# A nanobody against an Oceanidesulfovibrio response regulator receiver domain

The target was a response regulator receiver domain-containing protein from Oceanidesulfovibrio.

Target sequence: MNVKFLHDNPAALQQCRQQLEQLGISVRAYSSAVTGIFALAFEGPSVAAVVSHCPMPGMRGEELLRLCNHVAPGVPVILVADDHRMDLASQGDLSAAFAVIRGALTAESLAPLLMQVMTLRPRQHPDFLYVV

Starting nanobody, numbered sequentially along the chain: QVQLQESGGGLVQPGGSLRLSCAASGLEYEVLDMSWYRQAPGKERELVATTSPSGSSIQYADSVKGRFTISRDNAKNTVSLQMNSLKPEDTAVYYCNLEQRIAGAIVEYWGQGTQVTVSS

Predicted complex (target, then binder):
Amino acid sequence: MNVKFLHDNPAALQQCRQQLEQLGISVRAYSSAVTGIFALAFEGPSVAAVVSHCPMPGMRGEELLRLCNHVAPGVPVILVADDHRMDLASQGDLSAAFAVIRGALTAESLAPLLMQVMTLRPRQHPDFLYVV
Amino acid sequence: QVQLQESGGGLVQPGGSLRLSCAASGLEYEVLDMSWYRQAPGKERELVATTSPSGSSIQYADSVKGRFTISRDNAKNTVSLQMNSLKPEDTAVYYCNLEQRIAGAIVEYWGQGTQVTVSS
């Protein structure tokens, strides 16, 4: 039901996505955690990483991490929390996350983390899952 | 890649002491705050102590003030938590947290946690 938030984010997401694609990183975006995790379950072997806002509507960070690990074991998950959050403590056990970014999601802050991920998974990854 | 390795957890009697340590490796960017959090069963994770890069700004949860001491060694990229006068209420998994600044964002990394059990 948060259609307005999804529309309020398109510029930031679009800019980040465009910059990552200029670096050769393919991005697929989902506005729903359920839809994104379903797609991850189907495409998991070809997914290099999941980047998700935390919390997603109706899903705490710990739950999101658990589900991603269940459907695609070994795929790193990077969480993004708004700068004035957070109460990451209320999100449960986040130790399974590869990293948590506090602040605006930009290609400049994300690309170094994705390069670290590629070092851990030294194969070609055509897809990169982003969950809003 | 950044890795955080906690150590020093265990079982201890009330009134006892433990020292937790967290060694960080793979740090390629400016390191900011280092912190300890804890989570007891059925409860939310809470901040226990945090220290700034220089050690000039240190914060403790009210429930541990006077009993716990956070310290960091920037040469070894290690943060420690000296826990004295332990109580059963301190029983929890303790997590190391480290912040780096990457391109204007604060990026947090978490350790896997170490169990501390205080039982009579």
């Amino acid at each position: 039901m948060n259609v307005k938030f999804l529309h309020d984010n398109p510029a930031a997401l679009q800019q980040c996505r465009q910059q990552l694609e200029q670096l050769g990183i393919s991005v697929r975006a989902y506005s729903s955690a359920v839809t994104g995790i379903f797609a991850l379950a189907f495409e998991g072997p070809s997914v290099a990483a999941v980047v998700s806002h935390c919390p997603m509507p109706g899903m705490r960070g710990e739950e999101l991490l658990r589900l991603c690990n269940h459907v695609a074991p070994g795929v790193p998950v990077i969480l993004v929390a708004d700068d004035h959050r957070m109460d990451l403590a209320s999100q449960g056990d986040l130790s399974a996350a590869f990293a948590v970014i506090r602040g605006a999601l930009t290609a400049e802050s994300l690309a170094p983390l994705l390069m670290q991920v590629m070092t851990l998974r030294p194969r070609q990854h055509p897809d990169f899952l982003y969950v809003v | 890649q950044v890795q955080l390795q906690e150590s020093g957890g265990g079982l201890v009697q009330p009134g006892g002491s433990l020292r937790l340590s967290c060694a960080a490796s793979g740090l390629e960017y400016e390191v900011l705050d280092m912190s300890w959090y804890r989570q007891a069963p059925g409860k939310e994770r809470e901040l226990v102590a945090t220290t700034s890069p220089s050690g000039s700004s240190i914060q403790y949860a009210d429930s541990v003030k006077g009993r716990f001491t956070i310290s960091r060694d920037n040469a070894k990229n290690t943060v420690s938590l000296q826990m004295n006068s332990l109580k059963p209420e301190d029983t929890a998994v303790y997590y190391c947290n480290l912040e780096q600044r990457i391109a204007g964002a604060i990026v947090e990394y978490w350790g896997q946690g170490t169990q501390v059990t205080v039982s009579s």

All structures and binding effects described here were computed, not measured.

## CDR1 and CDR3

The first design carried L32G+I106R, and the prediction was enhanced binding. The starting nanobody had no reliable docked position. Now binder R106, in CDR3, made a main-chain hydrogen bond with target R102, while G32, in CDR1, made no consistent contact. Neither mutation could be credited alone, and the pair became the working design.

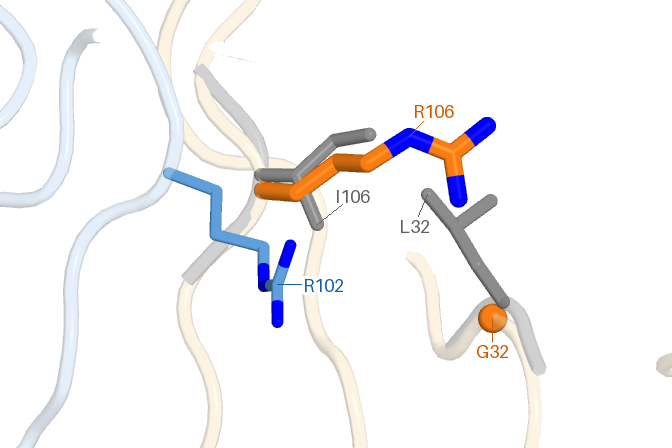
L32G+I106R near target R102, with old side chains in gray, new ones in orange and target residues in blue. The close-ups each come from a single predicted structure, whose polar contacts are dashed; the text counts only contacts that most of the models share.

Once I102Q was introduced, the nanobody was predicted to bind much more weakly. Its CDR3 isoleucine had rested against target S109 and P112, and with glutamine the model could not place the binder with confidence. A polar amide was probably a poor substitute against the nonpolar proline ring.

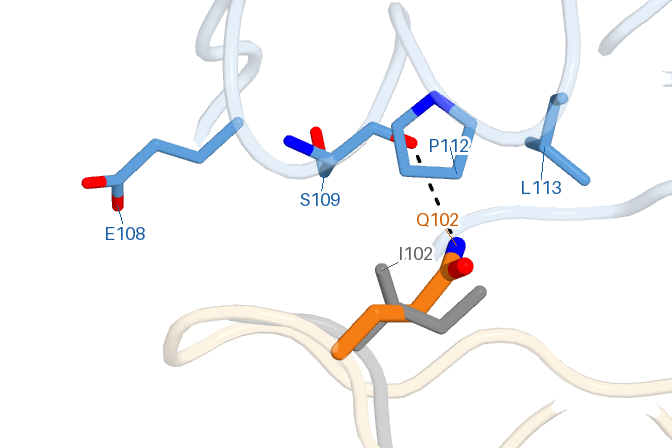
I102Q with target E108, S109, P112 and L113.

With A103Q applied, predicted binding was reduced. The binder's alanine had sat against target E108 and S109, and the docking became uncertain without it. Glutamine may have been too large for that spot on the helix.

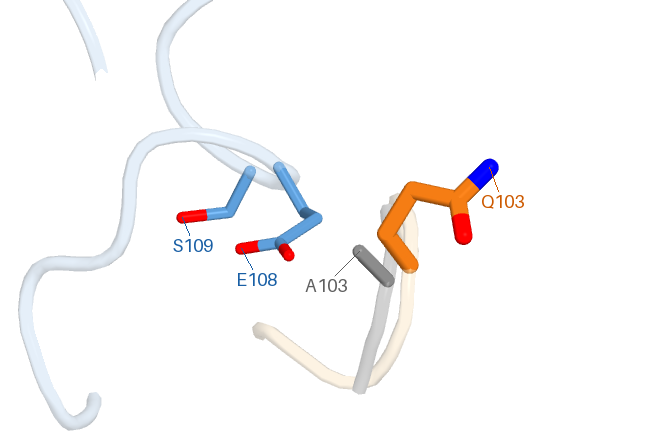
A103Q beside target E108 and S109.

When Y29G was evaluated, it hurt modelled binding. The CDR1 tyrosine had leaned on target P112, and the glycine variant had no dependable pose. Aromatic rings pack well on proline, whereas glycine offered no side chain and may also have loosened the loop.

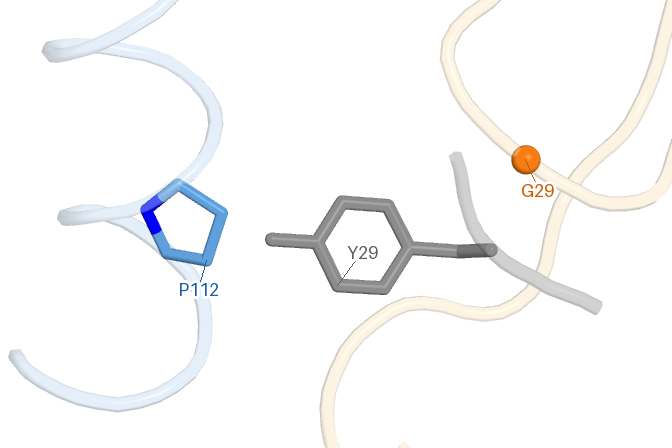
Y29G beside target P112.

Y29F rendered the nanobody a better predicted binder. Phenylalanine kept the contact with target P112, and binder I102 gained one with target L113. The ring thus seemed to be the useful part of tyrosine, and shedding the hydroxyl may have let the neighbouring hydrophobic groups settle closer. F29 joined the working design.

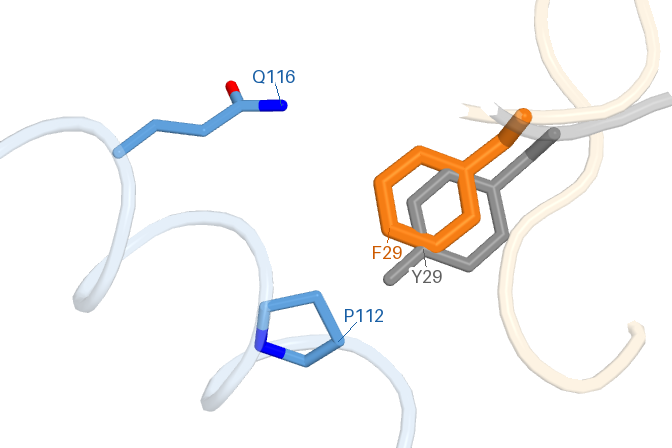
Y29F with target P112 and Q116.

F29Y+R106T amounted to a predicted setback. Tyrosine still met target P112, and threonine kept the main-chain bond to target R102. It lacked the arginine's packing against R102, though it also removed a close approach of two positive charges. Since F29Y undid the previous gain, the threonine's share of the loss was unclear.

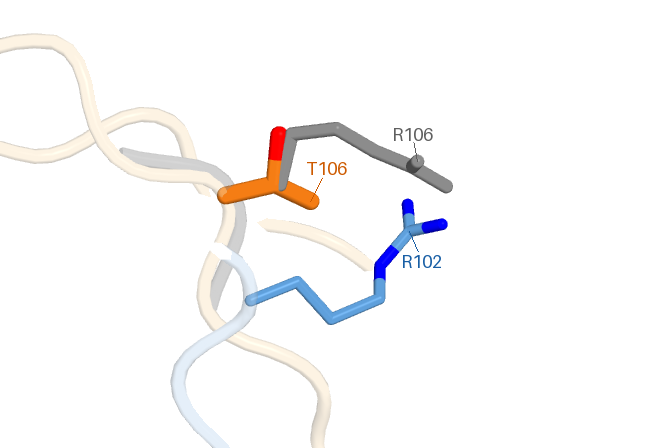
R106T, from F29Y+R106T, beside target R102.

## The target strand from A99 to R102

Next came R106K+Y109H, for which the call was sharply reduced binding in the model. Binder R106 had lain against target R102, and binder Y109 against target A99. After the change, no convincing complex formed. Lysine kept the charge and histidine kept a ring, so those features together were apparently insufficient, although either mutation could have been responsible.

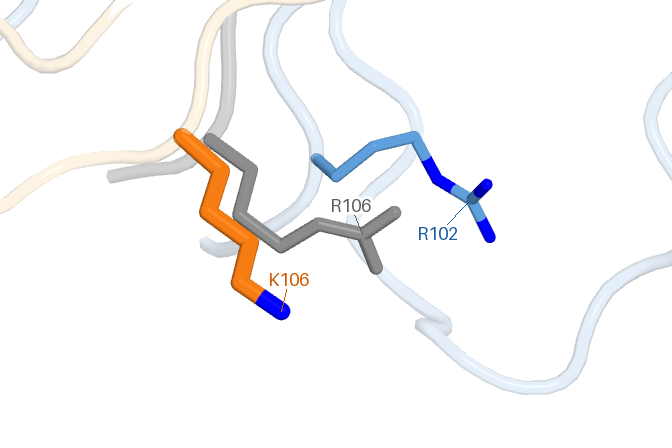
R106K, from R106K+Y109H, beside target R102.

Once the binder's E108N was introduced, it became a far tighter binder by prediction. The glutamate had made a main-chain hydrogen bond with target V100, and had packed and formed a salt bridge with target R102. Asparagine kept the V100 bond, hydrogen-bonded to R102 instead and packed against target L88.

The framework engaged too: binder Y37 met target A89, binder E44 formed a salt bridge with target R60, and binder R45 hydrogen-bonded to target S95. The shorter, neutral side chain plausibly fitted better beside the leucine and let the body of the nanobody settle onto the target. N108 was carried forward.

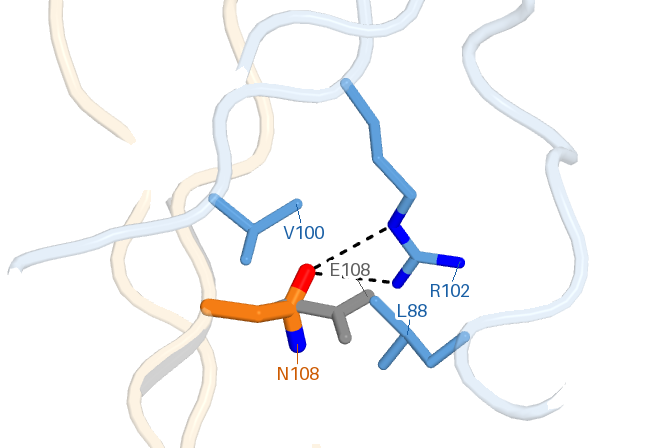
Binder E108N with target L88, V100 and R102.

With Y109I applied, expected binding fell steeply. The binder's tyrosine had packed on target A99, whereas isoleucine only grazed F98 and A99. Hydrophobicity alone seemed inadequate here, perhaps because a branched side chain could not cover the strand as a broad ring did.

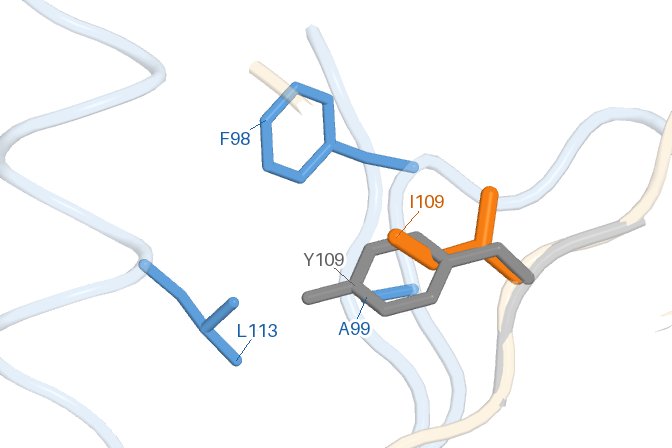
Y109I with target F98, A99 and L113.

## Around target H84, R102 and P112

On evaluation, A105L+R106K hurt predicted binding badly. Binder A105 had only brushed target I101, R102 and S109. Binder R106, in the current working design, packed on target H84 and hydrogen-bonded to its backbone, in addition to its R102 contacts. The variant had no well-defined pose. Leucine may have crowded the site, lysine may have lost the hold on H84, or both.

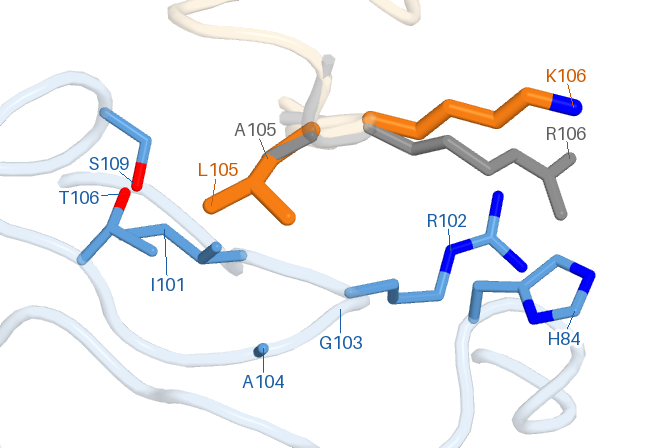
A105L+R106K laid onto the earlier design's pose, with target residues including H84, I101, R102 and S109.

F29L+E99M left the nanobody much less potent at binding in the model. The pair replaced both the ring on target P112 and the binder's E99, which had formed a salt bridge with target R102, and the docking became unreliable. Methionine could not pair with that charge and leucine lacked a flat face, but their effects could not be separated.

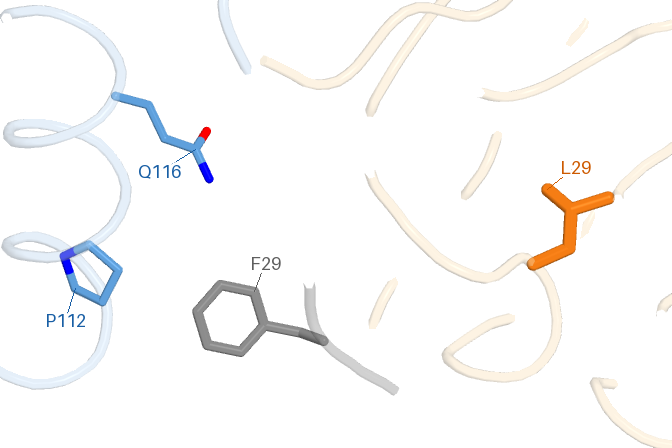
F29L, from F29L+E99M, laid onto the earlier design's pose near target P112 and Q116.

N97Q+R106N came out as a major predicted setback. Binder N97 had just reached target L88, and glutamine made no lasting contact. N106 kept only the main-chain bond to target R102, giving up H84. Binder Y109 picked up target F98, but the hydrogen bonds from binder R45 to target S95 and from binder N108 to target R102 disappeared, as did binder W110's packing on target L88. The disturbance therefore spread beyond the two mutated sites.

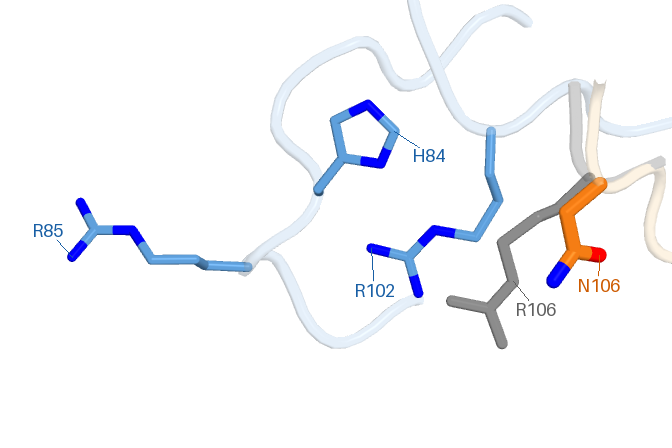
R106N, from N97Q+R106N, with target H84, R85 and R102.

For A103N, the predicted call was reduced binding. Asparagine still packed on target E108 and added a hydrogen bond to its backbone, but lost alanine's contact with target S109. Taken with the glutamine result, this suggested that a small, close-fitting side chain mattered more here than an extra polar bond.

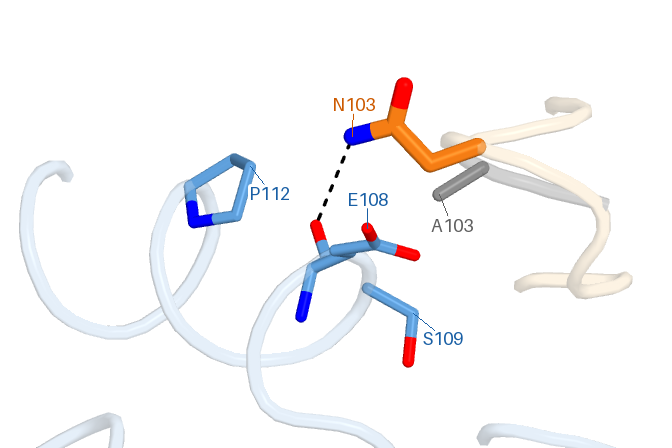
A103N with target E108, S109 and P112.

Once F29R+R106D was introduced, the nanobody was expected to be a far weaker binder. The contacts of binder F29 with target P112, and of binder R106 with target H84 and R102, gave way to an unresolved docking. Aspartate might have looked a natural partner for target R102, but any benefit was outweighed in a design that also put a charge at the proline contact.

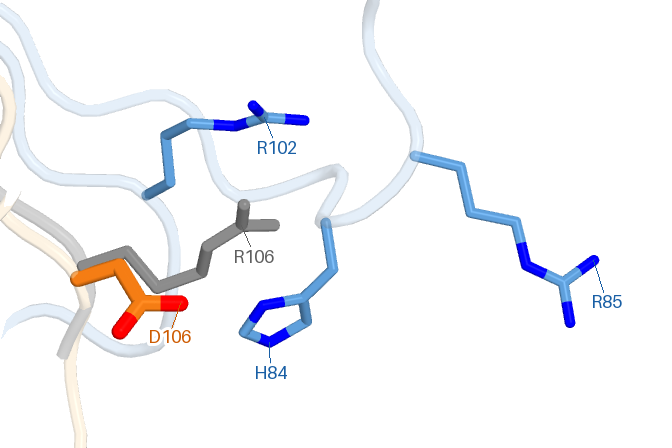
R106D, from F29R+R106D, with target H84, R85 and R102.

With R106K applied alone, modelled binding was greatly reduced. Lysine preserved the main-chain bond, the packing and the like-charge approach at target R102. It lost both interactions with target H84, and binder R45 lost its bond to target S95. This pointed to arginine's flat guanidinium group, with its reach and several hydrogen-bond donors, as more important than charge alone. Lysine may likewise have contributed to the losses in the two pairs that contained it.

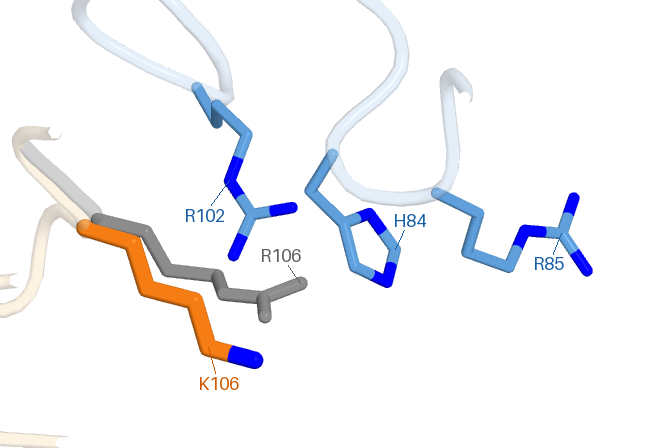
R106K with target H84, R85 and R102.

## What this target wants from a binder

The best design combined Y29F+L32G+I106R+E108N. It was predicted to bind far better than the start, with a confidently modelled interface.

Final sequence: QVQLQESGGGLVQPGGSLRLSCAASGLEFEVGDMSWYRQAPGKERELVATTSPSGSSIQYADSVKGRFTISRDNAKNTVSLQMNSLKPEDTAVYYCNLEQRIAGARVNYWGQGTQVTVSS

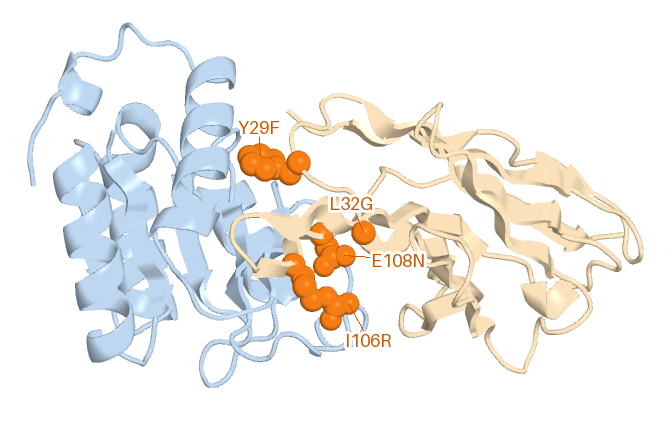
The whole final complex, with the target in pale blue, the binder in pale orange and side chains that differ from the start as orange spheres.

The predictions favored a CDR3 that ran along the target strand, with main-chain bonds from binder 106 to target R102 and from binder 108 to target V100. They preferred arginine at 106, reaching target H84, and neutral asparagine over glutamate at 108, beside target L88. Binder E99 supplied a salt bridge to target R102, though it was never changed alone.

On the target helix, they favored phenylalanine at binder 29 and hydrophobic isoleucine at 102 against P112, with a small alanine at 103. Binder 109 did best with tyrosine over target A99. The framework completed the modelled interface, with Y37 and W110 on target L88, and E44 and R45 paired with target R60 and D93, but none of these binder residues was varied.

The predictions argued against removing the rings at binder 29 or 109, putting glutamine at 102, placing larger amides at 103, or treating lysine as equivalent to arginine at 106.